# Fitting a nanobody to a helical site on TnpV

This site on TnpV, a protein from Bacillota, poses a mixed chemical problem. Its helices set glutamates, histidines and an arginine beside hydrophobic side chains, so a binder must cover nonpolar surface without stripping polar groups of water and leaving them unpaired.

Target sequence: MPQHITDEHNGLSYTLHGDYYFPDLELPEQQPIGKWGRLHLRHLESNHPGHFQRLLLTGALNAYLHAVDEQASERFDVLMKGYAQSWGITEALKAEDPIKWVGLMNLARAEAEHNVMTEIICA

Starting nanobody (VHH): ELQLVESGGGLVQAGGSLTVSCAASGDTFSIYTSGWSRQAPGKERELVAEIRPRGRTNYADTVKGRFTISRDNAKNTLYLQMNSLKPEDTAMYYCAAFRYLPTGERKEHWGQGTQVTVSG

Co-folded model of the target and the binder:
């Protein structure tokens, strides 16, 4: 029995698995999901289970979480840039006063994370 | 609230080029997926091009290779460069942007449109 066949009538290709031919279906490319997307997934499962189920059943969940992750990552980067400019978090400060630099970076990161969490991830 | 205002439409000869612009205000534009849609008289509005928050682009098959979308985040401005224009490209061109809310709801914003007319 041939391993691969094409049905001339519909133009689809099939691959032999055991005694049966199955259609060769391309799965959508899976998009990467970072920490923001994973945090939103937990929020969605717990607080919006109907929306979660619709995304899962329609096959749209990966693309959705990737989009939320992109949105959140960009917001975080914009906020961090803003804090660096207004609080003077520079390479010069890092060289001159590394303890202060670390303290300001940690404060900026915490504030940016809080804003992204409340605005995009968990409301 | 994000507001979008298109400009740069006009009359152009077939084979010519035109750039349309969309000025965004009222929010951080870079966190939105934004793009251009067009509607010719008597036809459905169709997506032309979009650009995602981290810069990935997508184009309708009918414009690939001829149109280029770009965004200047410092100026909160979206551009569509249209080259090798055809009469079939004649339409009202709309700027649109969307983002997701924490509830999963999609929030969309649309401009009023700018007319592009390709003669010849």
């Amino acid at each position: 029995m041939p391993q691969h066949i094409t049905d001339e009538h519909n133009g689809l290709s099939y691959t032999l698995h055991g005694d049966y031919y199955f259609p060769d279906l391309e799965l959508p490319e899976q998009q990467p999901i970072g920490k923001w997307g994973r945090l939103h997934l937990r929020h969605l499962e717990s607080n919006h289970p109907g929306h979660f189920q619709r995304l899962l059943l329609t096959g749209a969940l990966n693309a959705y979480l990737h989009a939320v992750d992109e949105q959140a990552s960009e917001r975080f980067d914009v906020l961090m840039k803003g804090y660096a400019q207004s609080w003077g978090i520079t390479e010069a400060l890092k060289a001159e006063d590394p303890i202060k630099w670390v303290g300001l970076m940690n404060l900026a990161r915490a504030e940016a994370e809080h804003n992204v969490m409340t605005e995009i991830i968990c409301a | 609230e994000l507001q979008l205002v298109e400009s740069g439409g006009g009359l152009v000869q077939a084979g010519g080029s035109l750039t349309v612009s969309c000025a965004a205000s009222g929010d951080t534009f870079s966190i939105y997926t934004s793009g251009w849609s067009r509607q010719a008289p008597g036809k459905e509005r169709e997506l032309v091009a979009e650009i995602r928050p981290r810069g990935r682009t997508n184009y309708a098959d009918t414009v690939k290779g001829r149109f280029t979308i770009s965004r200047d985040n410092a100026k909160n401005t979206l551009y569509l460069q249209m080259n090798s224009l055809k009469p079939e490209d004649t339409a009202m061109y709309y700027c649109a942007a969307f983002r997701y809310l924490p509830t999963g709801e999609r929030k969309e914003h649309w401009g009023q449109g700018t007319q592009v007319t390709v003669s010849g």

Structures and binding changes alike were computed rather than measured, and reflect a model's assessment of each interface. Numbering runs sequentially along each chain, not by an antibody scheme. Each mutant was built from, and compared with, the best nanobody so far, called the baseline.

## 1. Ser30→Gly

Ser30→Gly came out far behind in the prediction. In CDR1, the first binding loop, the serine had rested against target Glu74 and hydrogen-bonded to it, whereas glycine hardly reached it. The lost bond or a floppier loop may have outweighed a new hydrogen bond from binder Arg54 to the backbone of target Ser73.

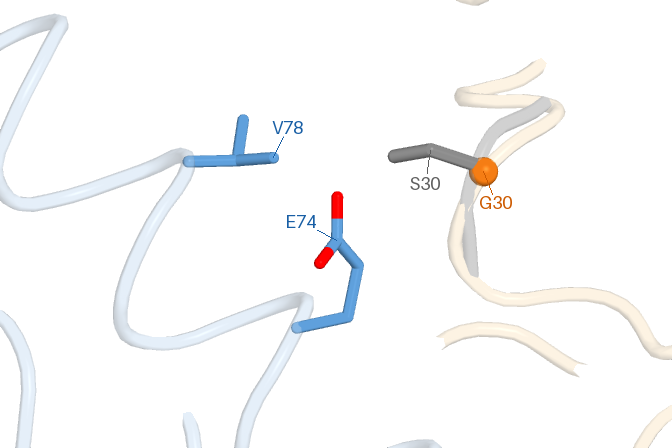
Ser30→Gly, with the old side chain in gray, the new residue in orange, and target Glu74 and Val78 in blue. The close-ups each come from a single predicted structure, whose polar contacts are dashed; the text goes by what most predictions agree on, which may be fewer bonds.

## 2. Ile31→Pro + Tyr100→Thr

Ile31→Pro + Tyr100→Thr brought a large predicted loss, and the mutant could not be placed reliably. Binder Ile31 had lain against target Glu74 and Arg75. Binder Tyr100, in CDR3, had covered target Tyr64, Ala67 and Val68, its backbone hydrogen-bonding to Gln71. Proline restricts a loop and threonine offers much less surface than a ring, so either could have been responsible.

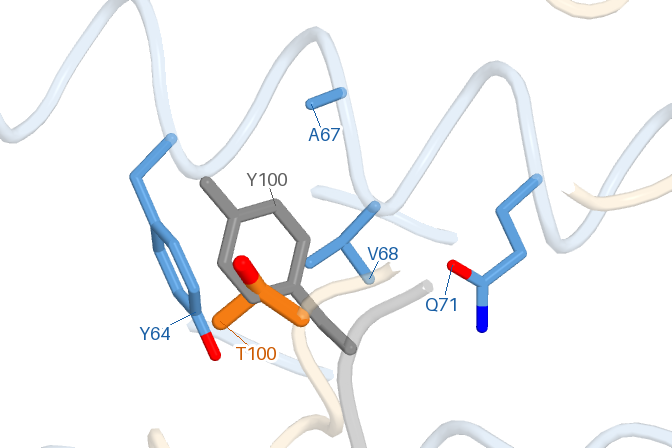
Tyr100→Thr laid onto the baseline pose, beside target Tyr64, Ala67, Val68 and Gln71.

## 3. Ile31→Tyr + Pro102→Asn

Ile31→Tyr + Pro102→Asn ranked far lower, with no dependable binding geometry. The CDR3 proline had nestled against the end of the target chain, at Glu119, Ile120, Cys122 and Ala123. Polar, more flexible asparagine may have suited that patch poorly, but its effect could not be separated from the tyrosine's.

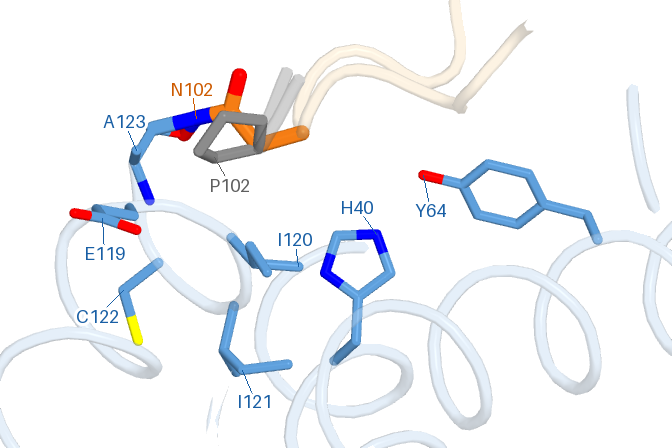
Pro102→Asn near target His40, Tyr64 and Glu119 through Ala123.

## 4. Arg99→Gln

Arg99→Gln came out ahead in the prediction and became the baseline. The CDR3 arginine had only grazed target Gln71 and Glu119, and glutamine merely brushed Gln71, so direct contacts explained little.

Elsewhere, binder Tyr32 and Tyr100 gained packing against target Gln71, and the backbone of binder Pro102 formed a hydrogen bond to target His43. Binder Ser30 and Pro53 lost their packing against target Glu74 and Gln71, respectively. A shorter, neutral side chain perhaps let the loops settle differently.

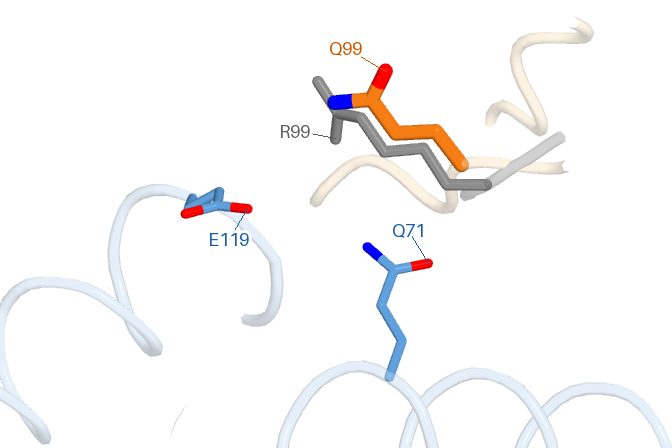
Arg99→Gln beside target Gln71 and Glu119.

## 5. Leu101→Thr + Pro102→Ala

With Leu101→Thr + Pro102→Ala, the modelled interaction got much weaker and its geometry became uncertain. The leucine had made only glancing contact with target His40, Tyr64, Glu119 and Ile120. The more closely engaged proline seemed the costlier residue to lose, although this pair alone could not establish that.

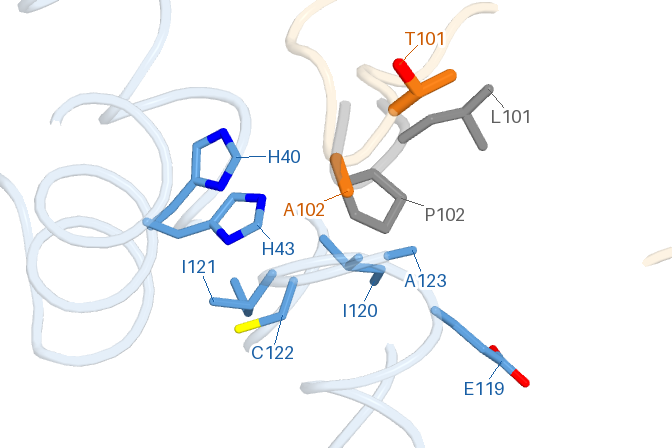
Leu101→Thr + Pro102→Ala near target His40, His43 and Glu119 through Ala123.

## 6. Arg52→Tyr

Arg52→Tyr ranked lower. The CDR2 arginine had formed a salt bridge with target Glu70, while tyrosine lay across His66, Ala67 and Glu70 with no charge to offer. Binder Asp27 also lost its salt bridge to target Arg75. Broader packing and new hydrogen bonds, from binder Arg54 and Arg56 to target Glu70 and Gln31 respectively, apparently did not repay the lost charge pairs.

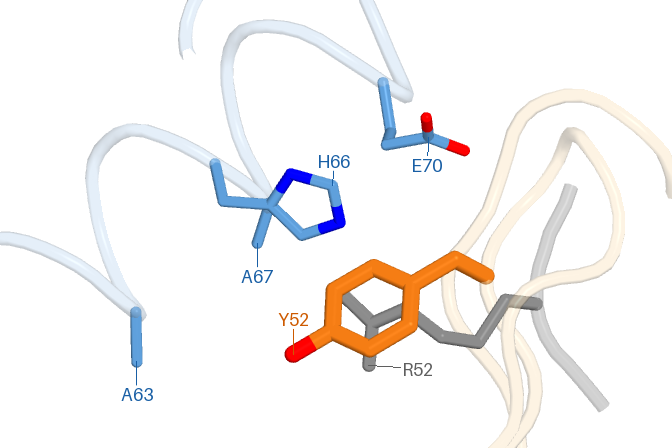
Arg52→Tyr beside target Ala63, His66, Ala67 and Glu70.

## 7. Gly104→Asp

A large predicted loss followed Gly104→Asp, leaving no trustworthy pose. The backbone of this CDR3 glycine had hydrogen-bonded to target His51. Glycine fits tight spaces and unusual backbone angles, so a side chain may have crowded the site or distorted the loop.

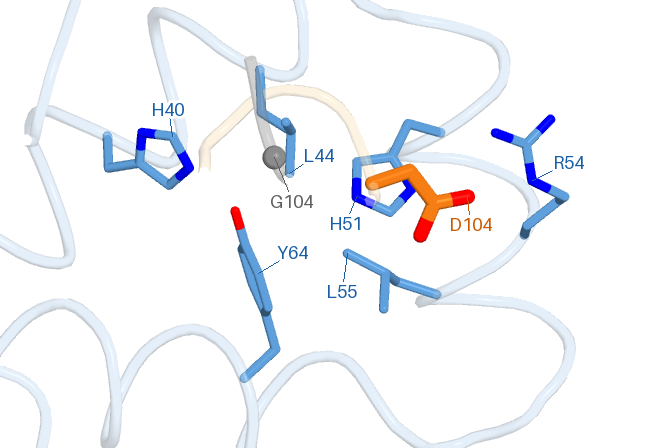
Gly104→Asp laid onto the baseline pose, among target His40, Leu44, His51, Arg54, Leu55 and Tyr64.

## 8. Thr103→Ser

Thr103→Ser left the prediction about level, and the baseline kept threonine. That CDR3 residue had leaned on target His48, whereas serine, a methyl group smaller, only skimmed Leu44, His48 and His51. The methyl's packing therefore seemed to contribute little.

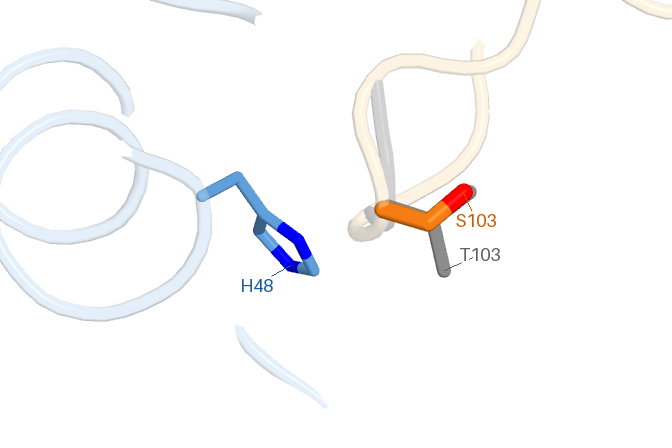
Thr103→Ser next to target His48.

## 9. Thr33→His + Tyr100→Thr

Thr33→His + Tyr100→Thr fell far behind in the prediction and could not be confidently positioned. Binder Thr33, in CDR1, had scarcely met target Glu70. Sharing Tyr100→Thr with mutant 2 cast suspicion on the missing ring, but the bulkier histidine could also have interfered.

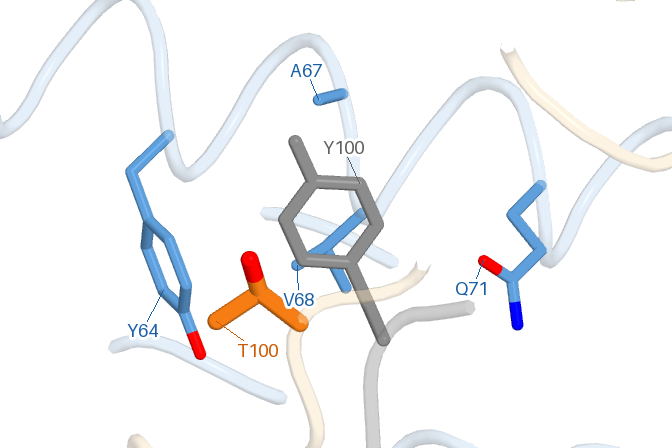
Tyr100→Thr superimposed on the baseline pose, with target Tyr64, Ala67, Val68 and Gln71.

## 10. Pro53→Leu + Tyr100→Phe

The modelled interaction weakened sharply with Pro53→Leu + Tyr100→Phe, and no reliable arrangement emerged. The CDR2 proline had sat against target Glu70 and Glu74. Phenylalanine keeps tyrosine's ring and drops only its hydroxyl, which made a reshaped CDR2 a plausible cause, though the hydroxyl's importance remained unresolved.

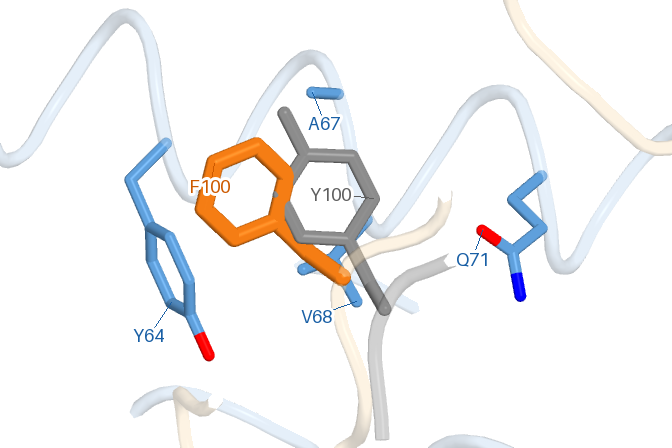
Tyr100→Phe laid onto the baseline pose, facing target Tyr64, Ala67, Val68 and Gln71.

## 11. Ser30→Tyr + Gly104→Arg

Ser30→Tyr + Gly104→Arg ranked much lower, its placement unresolved. In this baseline, binder Ser30 had only light contact with target Glu74 and Val78. Both charges had now fared badly in place of Gly104, suggesting a problem of space or backbone shape, although the tyrosine clouded that reading.

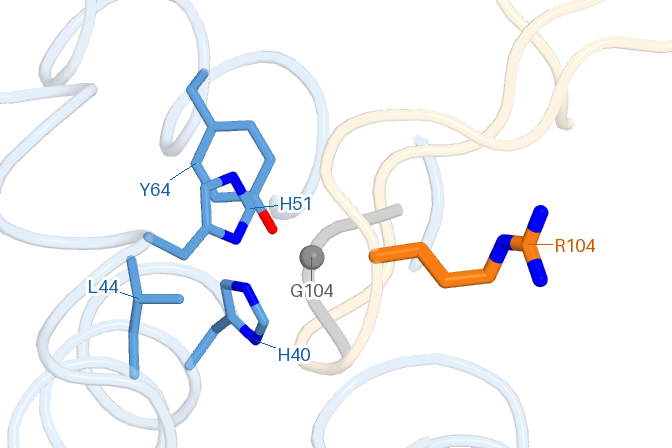
Gly104→Arg among target His40, Leu44, His51 and Tyr64.

## 12. Pro102→Ala

On its own, Pro102→Ala produced a large predicted loss and no credible pose. The leucine substitution in mutant 5 was thus unnecessary for such a drop. Proline's ring probably both filled the patch at the target's chain end and held the binder backbone toward target His43.

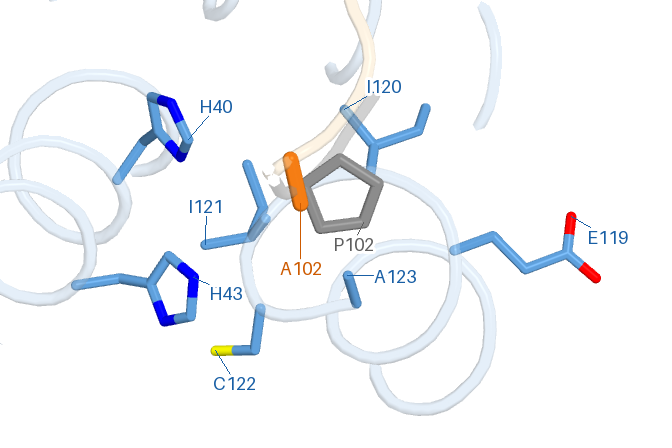
Pro102→Ala beside target His40, His43 and Glu119 through Ala123.

## 13. Ile31→Phe + Arg52→Leu

The prediction put Ile31→Phe + Arg52→Leu far behind, without a settled geometry. Leucine could not preserve the salt bridge to target Glu70, consistent with the loss in mutant 6. Whether phenylalanine itself helped or hurt near target Glu74 and Arg75 remained unknown.

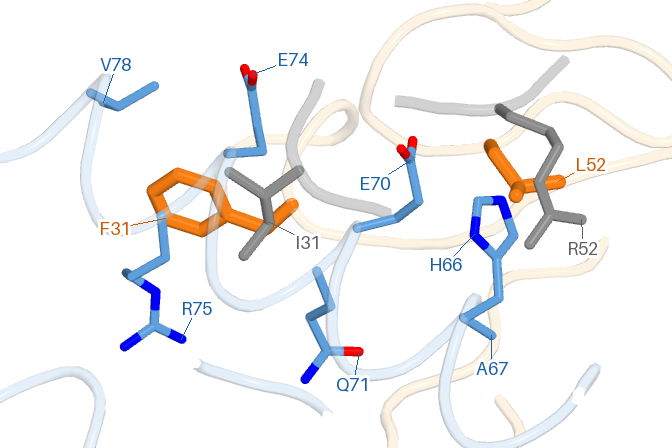
Ile31→Phe + Arg52→Leu along target His66, Ala67, Glu70, Gln71, Glu74, Arg75 and Val78.

## 14. Asp27→Glu + Ile31→Trp

Asp27→Glu + Ile31→Trp gave a predicted gain, and both CDR1 substitutions entered the baseline. Tryptophan kept isoleucine's contacts with target Glu74 and Arg75 and extended to Gln71, Val78 and Ile120. Its broad ring can cover both hydrophobic residues and the carbon stems of polar ones. Binder Glu27 lacked aspartate's salt bridge to target Arg75.

Binder Arg54 gained a salt bridge to target Glu74 and a backbone hydrogen bond to Glu70. Meanwhile, binder Tyr32 and Tyr100 stopped packing against target Gln71, and binder Gly104 lost its bond to target His51. The contacts pointed to tryptophan, but the pair did not isolate it.

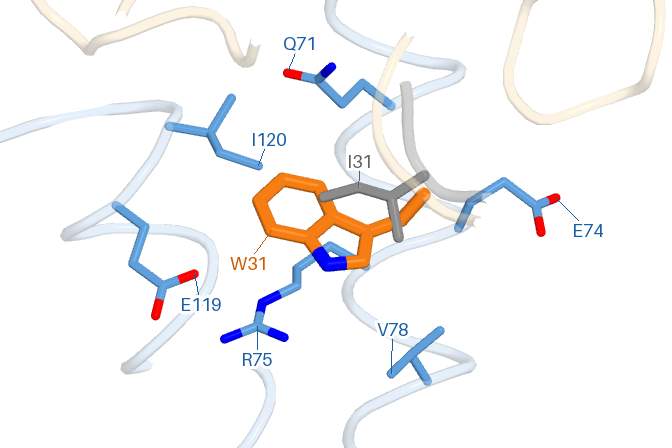
Ile31→Trp with target Gln71, Glu74, Arg75, Val78, Glu119 and Ile120.

## 15. Trp31→Ile

Trp31→Ile, with binder Glu27 retained, ranked far lower, so tryptophan stayed. Isoleucine reached only target Glu74 and Arg75. Binder Tyr32, Tyr100 and Gly104 recovered their earlier contacts, but binder Arg54 and Phe98 lost backbone hydrogen bonds to target Glu70 and Gln71, respectively. This reversal isolated tryptophan's predicted benefit, which probably came from its wider coverage and the neighboring contacts it allowed.

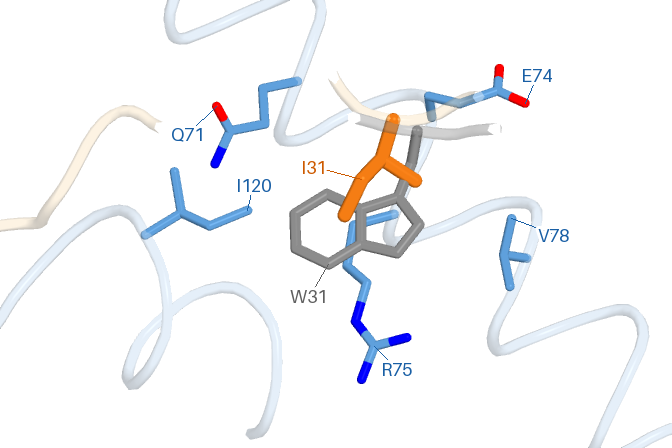
Trp31→Ile beside target Gln71, Glu74, Arg75, Val78 and Ile120.

## What this target wants from a binder

The best design was mutant 14, carrying Asp27→Glu + Ile31→Trp + Arg99→Gln. It ranked far above the start, with a confidently predicted interface.

Final sequence: ELQLVESGGGLVQAGGSLTVSCAASGETFSWYTSGWSRQAPGKERELVAEIRPRGRTNYADTVKGRFTISRDNAKNTLYLQMNSLKPEDTAMYYCAAFQYLPTGERKEHWGQGTQVTVSG

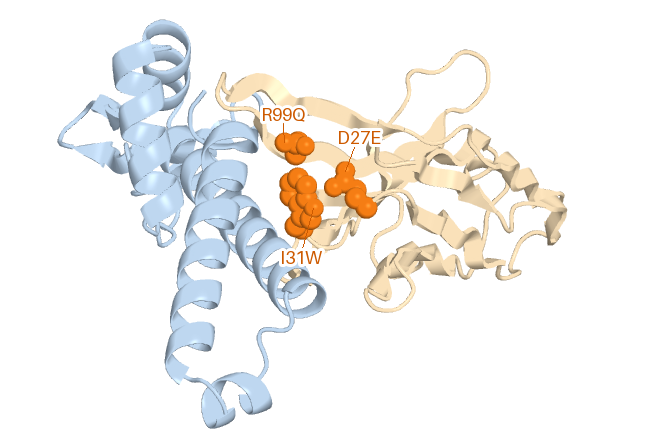
The final complex, with the target in pale blue, the binder in pale orange and side chains differing from the start as orange spheres.

The predictions favored a broad tryptophan at binder position 31, spanning the target from Gln71 and Val78 across to Ile120. They also favored positive charge in CDR2, where Arg52 and Arg54 paired with target Glu70 and Glu74, although Arg54 was never substituted.

In the binder's CDR3, they preferred neutral glutamine to arginine at 99, which in the final model hydrogen-bonded to the backbone of target Glu119. They also preferred rigid proline at 102 and glycine at 104. Binder Tyr100 covered target Tyr64, Ala67 and Val68 and seemed worth keeping, though it was only changed alongside other residues. Binder position 103 accepted threonine or serine.

The changes to avoid, by these predictions, were shrinking the binder's Trp31, removing Arg52's charge, replacing Pro102, adding a charged side chain at 104 and, at least in the starting design, reducing Ser30 to glycine.